# Mutating a minibinder against biphenyl 2,3-dioxygenase

The surface this binder covers on biphenyl 2,3-dioxygenase, from Sphingomonadales, combines strands bearing aromatic and basic side chains with acidic loops and a short helical stretch. The binder has 92 residues and meets this surface mainly through its first two helices. All structures and outcomes here are computed, so each verdict reflects a prediction and not an experiment.

Target sequence: MKVQTDSDSLKPSYIAHFVIRTSRFAQTLRWYKDVLDAREVYRQPGLCFLTFDEEHHRVAIAEEADLRDFDETVAGIDHIALTMKSIAQLADFYERAKSKGILPFWCINHGPTTSLYYKDPNGSRIEFQCDQVSYPGGAAAFFESDEFARNPLGIEFDPEALFSRVRAGEAPEVILARADSLPR

Starting binder: SDAQDQRDEDSAGHQFRMAMWYLRGVESKVEEGDFSAAERRAKYAQAVAALRAHIPRFLRSRPDQLSPRVRRLKRRLARRLARAVDEMARLI

This is the structural model for those sequences.
């Protein structure tokens, strides 16, 4: 029996990039630069490549006339999710976006993640999240847990209240713990 | 407020889809699992109770605060929950 190496795998190594088609080029470009803290790596009229890491581009903004805004009744990608390394980085992201007038439409602790959902200028949905510190037994165990059975959606939160606890120095384990019930 | 109405509008689709996925998962376990009738009934009851407790904006009893789209999603979820309750009653 021969032990296979990673070079024999046909699995993708990572997600390289995504492309945003838009009839609102300037507004969409500014929005993505702001939320991703991204730099331009190529630009021409109606096309711009952005990155926030070592990849040659992570997002392309491409202008096309007469596009309809996002429509959740059309089959396709529901949203893209991006991970921040910690609750502190998520809090910093929230404040930076807020300073530019960019606010989330849904803030929820799903259990495995604490998530902020945003709409871009075309109505497309982008999620920024951080992982729970640890869930004993891994993510599969969460979906078999009483916590999930009692609340499969999660606990909505006020980002102002949650992130003030981050700034006050509360432990991430406490902040990220999901409250299963609140007084009514 | 108009801002809260828009947040409710924007999140209702996600909440509806997650509720439907959860219920289908429960049905799959009930259909494929080696459970007694009492255990199956308990699983349905727990799922219905969980959804009724934890989708407050979507299942609110104030229809005048909901757009026509959100009202349609609420009705679809209500009908789906009623079907789960009917299945639970058949397991008695």
């Amino acid at each position: 029996m021969k032990v296979q190496t990673d070079s024999d795998s046909l699995k993708p190594s990572y997600i390289a990039h995504f492309v945003i088609r838009t009839s609102r080029f300037a507004q969409t470009l500014r929005w993505y630069k702001d939320v991703l803290d991204a730099r331009e790596v190529y630009r021409q009229p109606g096309l711009c490549f952005l990155t926030f890491d070592e990849e040659h581009h992570r997002v392309a903004i491409a202008e096309e006339a007469d596009l309809r805004d996002f429509d959740e009744t059309v089959a396709g990608i529901d949203h893209i999710a991006l991970t921040m390394k910690s609750i502190a980085q998520l809090a910093d992201f929230y404040e930076r976006a807020k300073s530019k007038g960019i606010l989330p439409f849904w803030c929820i602790n799903h259990g495995p993640t604490t998530s902020l959902y945003y709409k871009d200028p075309n109505g497309s949905r982008i999620e920024f999240q951080c992982d729970q510190v640890s869930y004993p037994g891994g993510a599969a165990a969460f979906f078999e847990s009483d916590e999930f059975a009692r609340n499969p959606l999660g606990i909505e939160f006020d980002p102002e209240a949650l992130f003030s606890r981050v700034r006050a120095g509360e432990a991430p384990e406490v902040i990220l713990a999901r409250a299963d019930s609140l007084p009514r | 407020s108009d801002a809260q109405d828009q947040r409710d509008e924007d999140s209702a689709g996600h909440q509806f889809r997650m509720a439907m996925w959860y219920l289908r998962g429960v049905e799959s376990k009930v259909e494929e699992g080696d459970f007694s009738a009492a255990e199956r009934r308990a699983k349905y009851a727990q799922a219905v109770a969980a959804l009724r407790a934890h989708i407050p904006r979507f299942l609110r009893s104030r229809p005048d605060q909901l757009s026509p789209r959100v009202r349609r999603l609420k009705r679809r979820l209500a009908r789906r929950l009623a079907r789960a309750v009917d299945e639970m009653a058949r397991l008695i």

Each step mutates the template, meaning the best design so far, and is compared with it.

## Step 1: M18F and A50Q

Q: Binder Met18, in helix 1, lies against target His110 and Leu153, while Ala50, in helix 2, touches target Arg150. How do bulkier replacements fare?

A: The pair is predicted to be strongly deleterious, and the template stays. No reliable binding arrangement emerges. Crowding is plausible, but either mutation could be responsible.

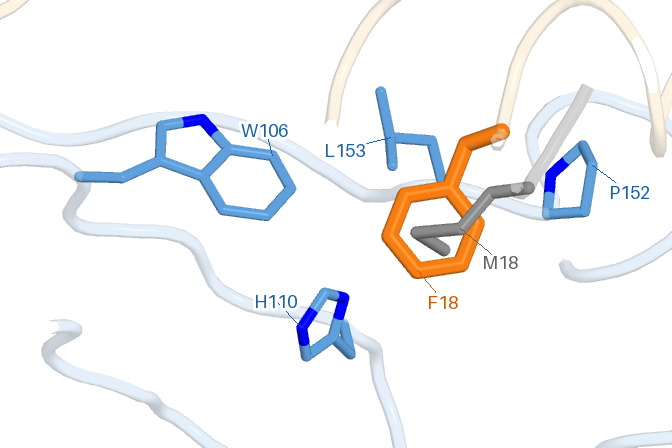
M18F near target Trp106, His110, Pro152 and Leu153, with the old side chain gray, the new one orange and target residues blue. In every panel, a dashed line is a polar contact in that particular model; the text follows the consensus of the predictions, so the two can differ.

## Step 2: D10W and R69H

Q: Binder Asp10, in helix 1, touches target Phe105 and forms a salt bridge with target Lys119. Binder Arg69, in helix 3, bridges to target Glu72. What follows from replacing both?

A: The change is predicted to be neutral and is not kept. Trp10 rests on target Lys119 and His69 on target Glu72 and Thr73, while binder His14 loses target Asp78 and Arg125. The new packing may offset the lost salt bridges.

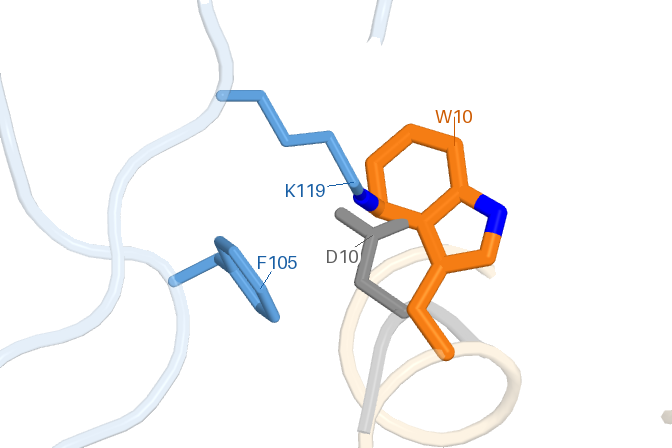
D10W beside target Phe105 and Lys119.

## Step 3: Q15R and Y22Q

Q: In helix 1, binder Gln15 touches target Trp106. Binder Tyr22 meets target Phe148 and Pro152 and hydrogen-bonds to the target's Ala149 backbone. What do arginine and glutamine do here?

A: This variant is expected to be a much weaker binder and is dropped. The model cannot place it with confidence. Losing a ring against nonpolar residues could explain this, as could the added charge.

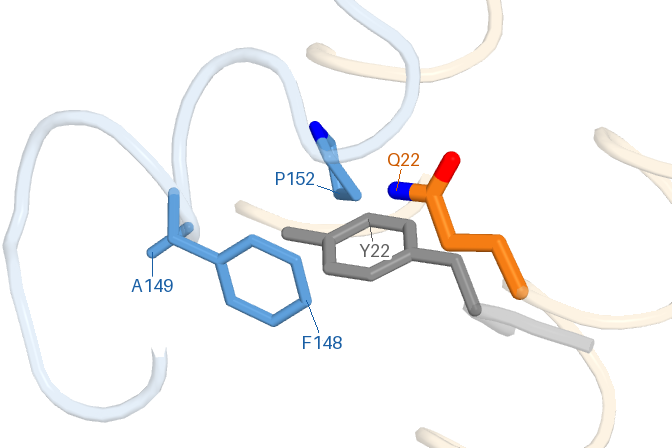
Y22Q with target Phe148, Ala149 and Pro152.

## Step 4: E39Q

Q: Binder Glu39, in helix 2, has no lasting contact with the target. Does removing its charge matter?

A: The mutation is predicted to be tolerated, without a gain, so the template stands. Gln39 also stays clear of the target, which probably explains the result, although binder Gln15 picks up a hydrogen bond to target Glu156.

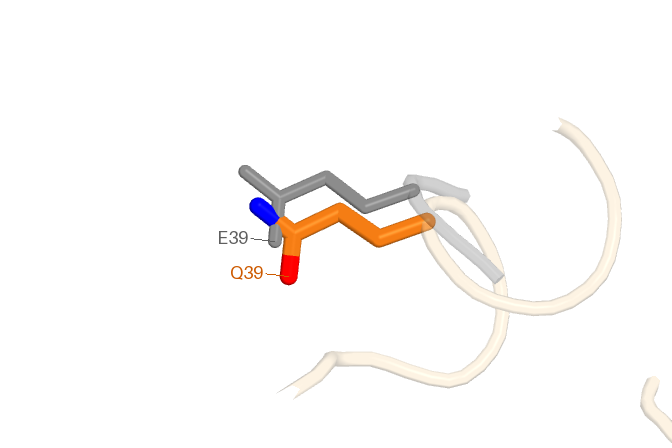
E39Q, with no target residue near enough to draw.

## Step 5: A19S and A50W

Q: Binder Ala19, in helix 1, grazes target Leu153, and binder Ala50 sits against target Arg150. What happens with serine and tryptophan?

A: The result is a large predicted loss, with no convincing complex, and the pair is discarded. Tryptophan may be too big for a closely approached spot, though the serine's part cannot be separated.

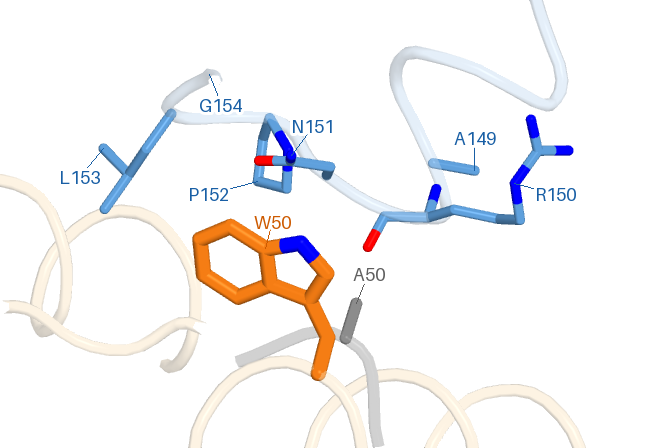
A50W beside the target stretch from Ala149 to Gly154.

## Step 6: M18I and Y22F

Q: Binder Met18 contacts target His110 and Leu153, and binder Tyr22 contacts target Phe148, Ala149 and Pro152. What is the effect of a branched chain and a ring without its hydroxyl?

A: Together they are predicted to be neutral, leaving the template unchanged. Ile18 retains only target Leu153. Phe22 lies against its predecessor's partners without the backbone hydrogen bond, suggesting that nonpolar contact matters more here than the hydroxyl.

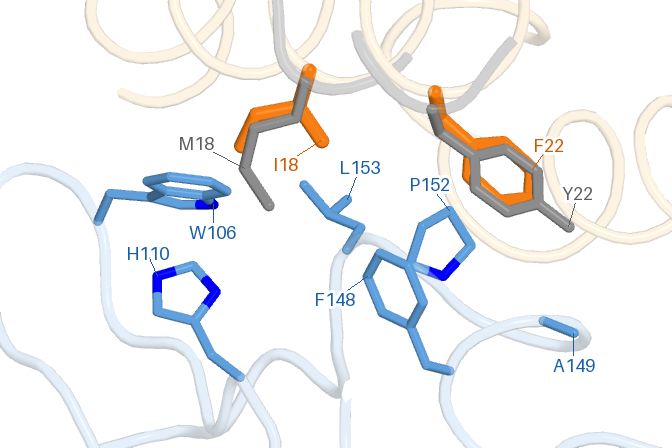
Y22F and M18I among target Trp106, His110, Phe148, Ala149, Pro152 and Leu153.

## Step 7: D10H and S11D

Q: Binder Asp10 pairs with target Lys119, and neighbouring Ser11 touches target Trp106. What if the negative charge moves one position along?

A: The move is predicted to be severely damaging and is not kept. The binder's placement becomes uncertain. Since step 2 tolerates losing Asp10, a carboxylate pressed against the target's tryptophan is a reasonable suspect, though untested alone.

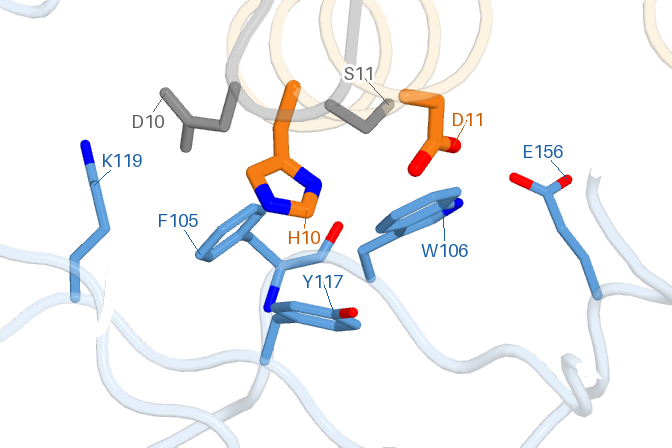
D10H and S11D overlaid on the earlier pose, near target Phe105, Trp106 and Lys119.

## Step 8: K29H and S61H

Q: Neither binder Lys29, in helix 1, nor binder Ser61, in a loop, steadily touches the target. What do histidines do there?

A: They are predicted to strengthen binding greatly, and this variant becomes the template. Neither histidine makes a steady contact. Elsewhere, binder Arg7 gains target Leu103, and binder His14 trades target Asp78 and Arg125 for Phe105 and Tyr117. Binder Tyr22 loses its backbone hydrogen bond. The binder may sit differently, but the contacts do not explain why.

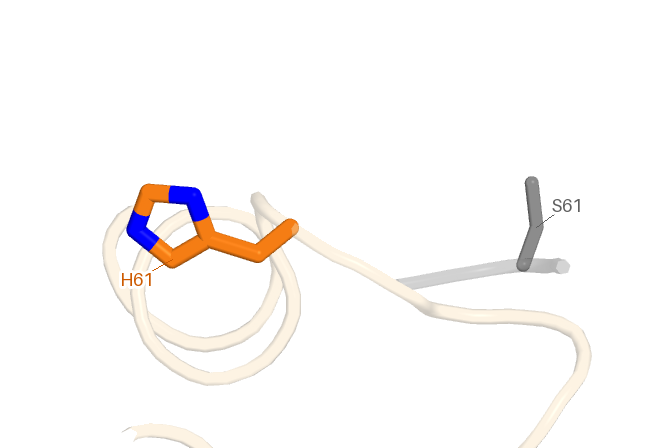
S61H, with the old binder overlaid on the new pose and no target residue close enough to draw.

## Step 9: M18Y and R57W

Q: Binder Met18 now touches target Trp106, His110 and Leu153, while Arg57, in helix 2, brushes target Asn151 and Glu156. How do large aromatics fare?

A: They are predicted to weaken binding sharply, so the template stays. Tyr18 misses target Trp106, and Trp57 finds no steady partner. Binder His54 loses its hydrogen bond to target Asn151, and binder Arg60 its salt bridge to target Glu156. The added bulk may displace helix 2.

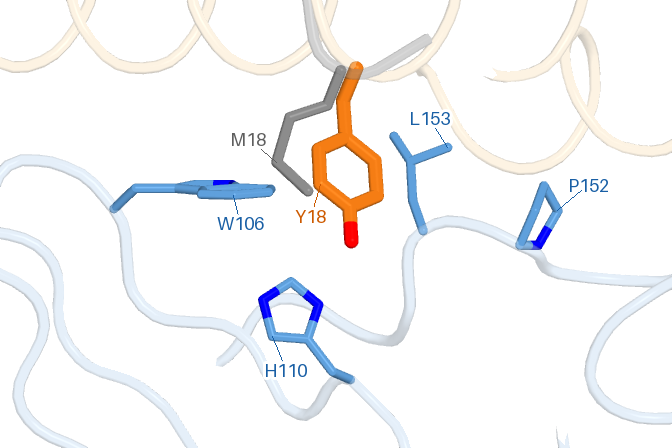
M18Y with target Trp106, His110, Pro152 and Leu153.

## Step 10: A50P

Q: Binder Ala50 contacts target Arg150 from within helix 2. What does proline do?

A: Proline is predicted to be deleterious and is not adopted. It touches both target Arg150 and Pro152, but binder Met18 loses target Leu153. Lacking a backbone amide hydrogen, proline may distort the helix.

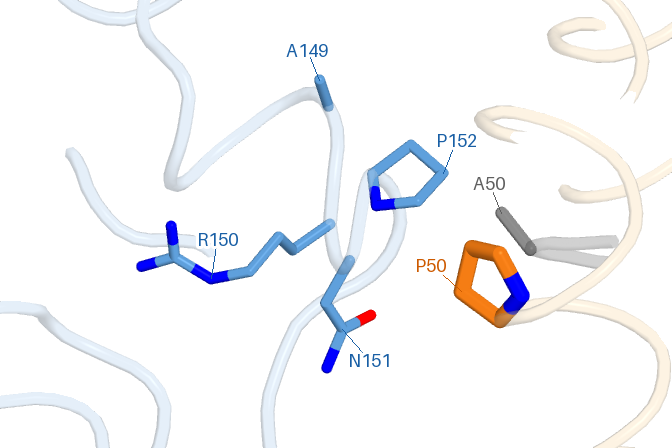
A50P beside target Ala149, Arg150, Asn151 and Pro152.

## Step 11: H14F

Q: Binder His14, in helix 1, lies among target Phe105, Trp106 and Tyr117. What changes with phenylalanine?

A: This mutation is predicted to be beneficial and joins the template. Phe14 keeps those aromatic partners and adds target Arg125, while binder Arg17 settles against target Glu72. A larger, nonpolar ring probably suits this aromatic patch better than imidazole does.

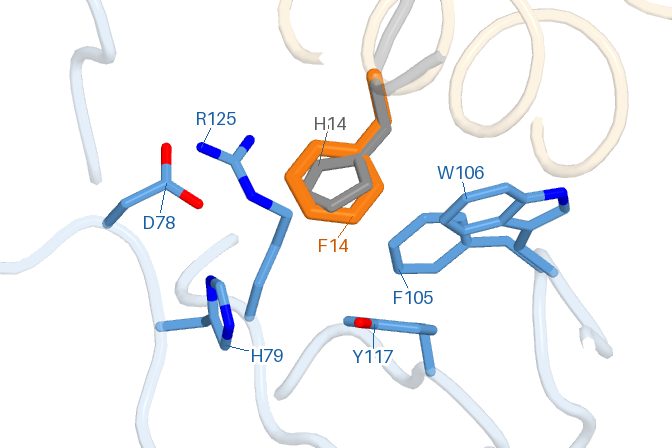
H14F among target Asp78, His79, Phe105, Trp106, Tyr117 and Arg125.

## Step 12: H54F and R60Q

Q: In helix 2, binder His54 hydrogen-bonds to target Asn151, and binder Arg60 forms a salt bridge with target Glu156. What comes of exchanging both?

A: The variant is expected to be a stronger binder, and both mutations are carried forward. Phe54 leans on target Leu153, Gln60 has no steady partner, and binder His61 now reaches target Glu156. Burying the leucine may outweigh the lost polar bonds, but neither mutation is tested alone.

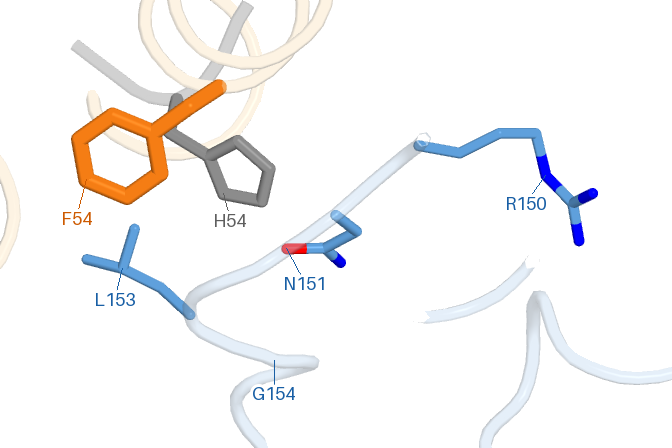
H54F near target Arg150, Asn151, Leu153 and Gly154.

## Step 13: R7W

Q: Binder Arg7, early in helix 1, rests against target Leu103 and Phe105. How does tryptophan compare?

A: It brings a large predicted loss, and Arg7 stays. Trp7 touches target Pro104 and Phe105 and hydrogen-bonds to the Pro104 backbone. However, binder Ser11 leaves target Trp106, and binder Arg17 no longer nestles against target Glu72. The rigid ring may shift helix 1 where a flexible chain can adapt.

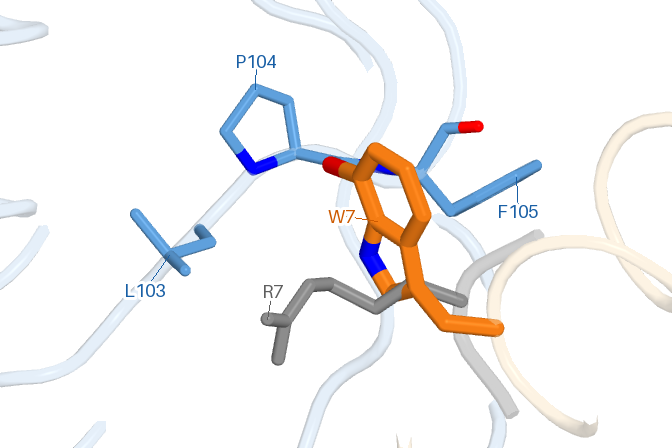
R7W beside target Leu103, Pro104 and Phe105.

## Step 14: D10Y and R17A

Q: Binder Asp10 pairs with target Lys119. Binder Arg17, in helix 1, pairs with target Glu72 but lies near the like-charged target Arg125. What if both charges go?

A: The pair is predicted to be damaging and is set aside. Tyr10 touches target Phe105 and Lys119 and hydrogen-bonds to target Arg125 and the Gly123 backbone. Ala17 makes no steady contact, and binder Arg7 and Ser11 lose target Phe105 and Trp106, respectively. The new bonds apparently cannot repay the lost packing and salt bridges.

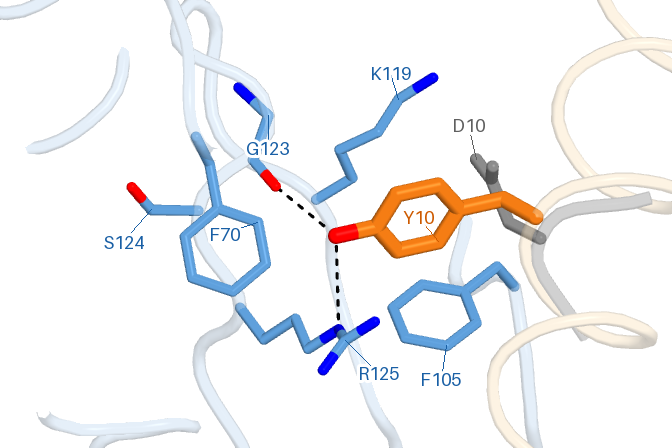
D10Y with target Phe105, Lys119, Gly123 and Arg125.

## Step 15: Q15K and R57E

Q: Binder Gln15 touches target Trp106 and hydrogen-bonds to target Glu156, while binder Arg57 now hydrogen-bonds to target Asn151. What do these charge changes do?

A: They are predicted to weaken binding, and the template holds. Lys15 keeps target Trp106 and forms a salt bridge with Glu156, but Glu57 only skims target Arg184, and binder Ser11 loses target Trp106. These losses may outweigh the new charge pair.

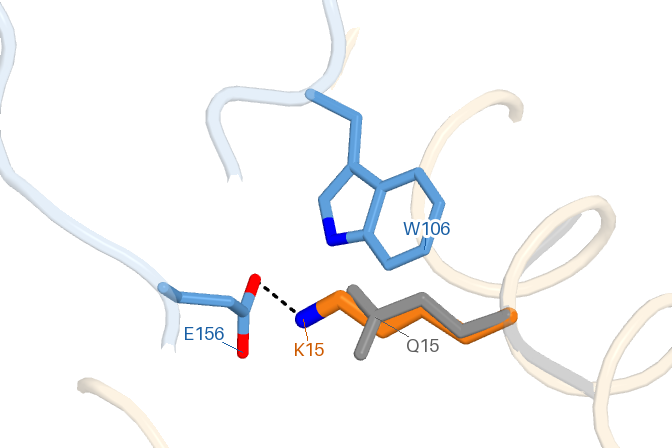
Q15K with target Trp106 and Glu156.

## Step 16: Q15Y and R57K

Q: Binder Gln15 links target Trp106 and Glu156, and binder Arg57 engages target Asn151. How do tyrosine and lysine perform?

A: This combination is predicted to be strongly deleterious and is dropped. Tyr15 lies against target Trp106 and Leu153 without bonding to Glu156, and Lys57 has no steady partner. Binder Ser11 also loses its hydrogen bond to the target's Phe105 backbone. New packing elsewhere seems unable to replace these polar links.

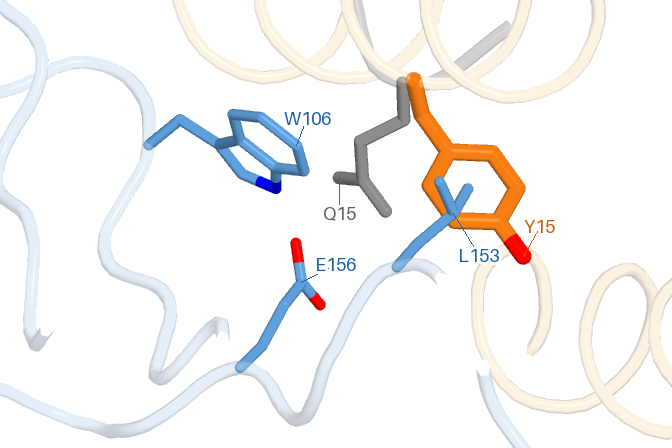
Q15Y with target Trp106, Leu153 and Glu156.

## Step 17: W21T and H61K

Q: Binder Trp21, in helix 1, covers target Asp78, and binder His61 touches target Glu156. What happens with threonine and lysine?

A: A weaker binder is expected, so neither is kept. Both new residues lack steady contacts, despite lysine's charge complementing the glutamate, and binder Arg57 loses packing against target Asn151. Reduced coverage of the target is the likely cost.

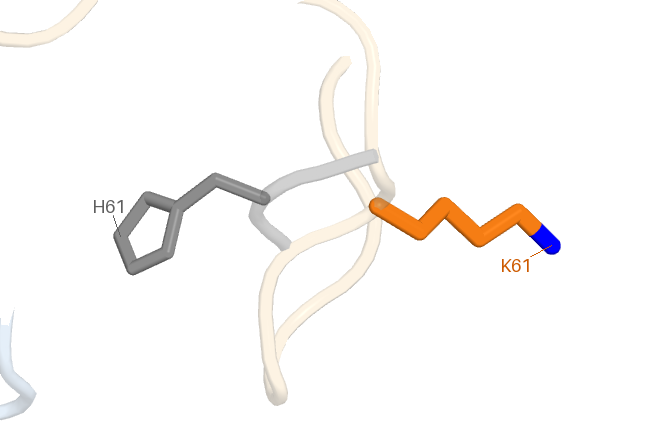
H61K, with the old binder overlaid on the new pose and no target residue within drawing range.

## Step 18: D10R and Q15D

Q: Binder Asp10 faces target Lys119, and binder Gln15 faces target Glu156. What do arginine and aspartate do?

A: They are predicted to be highly damaging, and the template remains. No dependable complex is modelled. Each mutation puts a charge near a like charge on the target, so repulsion at either site is plausible.

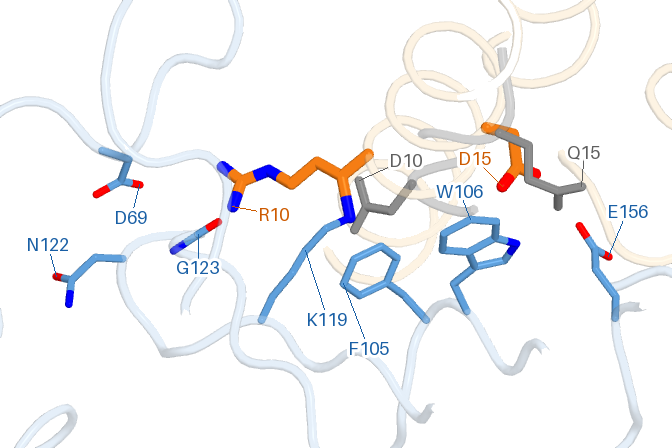
D10R and Q15D near target Phe105, Trp106, Lys119 and Glu156.

## The resulting design

The best design is the template from step 12, carrying H14F, K29H, H54F, R60Q and S61H. It is expected to be a much stronger binder than the start, and its interface is modelled with confidence.

Final binder: SDAQDQRDEDSAGFQFRMAMWYLRGVESHVEEGDFSAAERRAKYAQAVAALRAFIPRFLQHRPDQLSPRVRRLKRRLARRLARAVDEMARLI

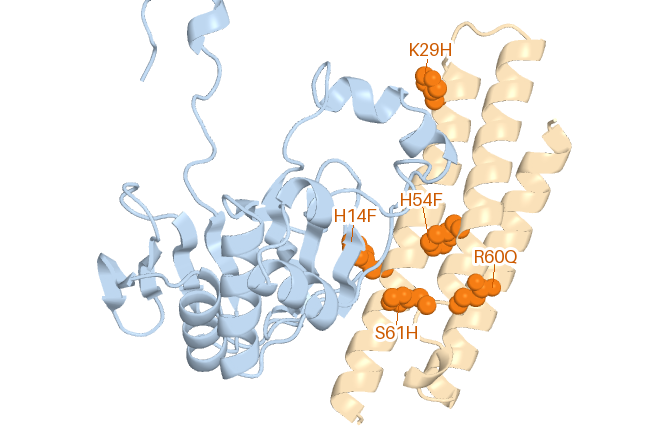
The whole final complex, with the target pale blue, the binder pale orange and side chains that differ from the start as orange spheres.

## What this target wants

The predictions favor nonpolar contact at two sites. Target Phe105, Trp106 and Tyr117 suit phenylalanine at binder position 14, the only gain traced to a single mutation. Target Leu153 and Pro152 are covered by binder Met18, Phe54, Ala50 and Tyr22, with Ile18 and Phe22 tolerated together.

Around these sites, the predictions favor a flexible binder Arg7, a small Ser11 and polar partners: binder Gln15 for target Glu156, Arg17 for target Glu72, and Arg57 for target Asn151. Binder Asp10 complements target Lys119 but appears replaceable. Keeping binder Trp21 and the histidines at 29 and 61 is also favored, although the histidines' original gain remains unexplained.

The predictions disfavor tryptophan at binder position 7 and proline at 50. Less certainly, because the evidence comes from paired mutations, they argue against bulk at 50, aromatics at 18, an acid at 11, glutamine at 22, replacing Gln15 or Arg57, and like charges facing target Lys119 or Glu156.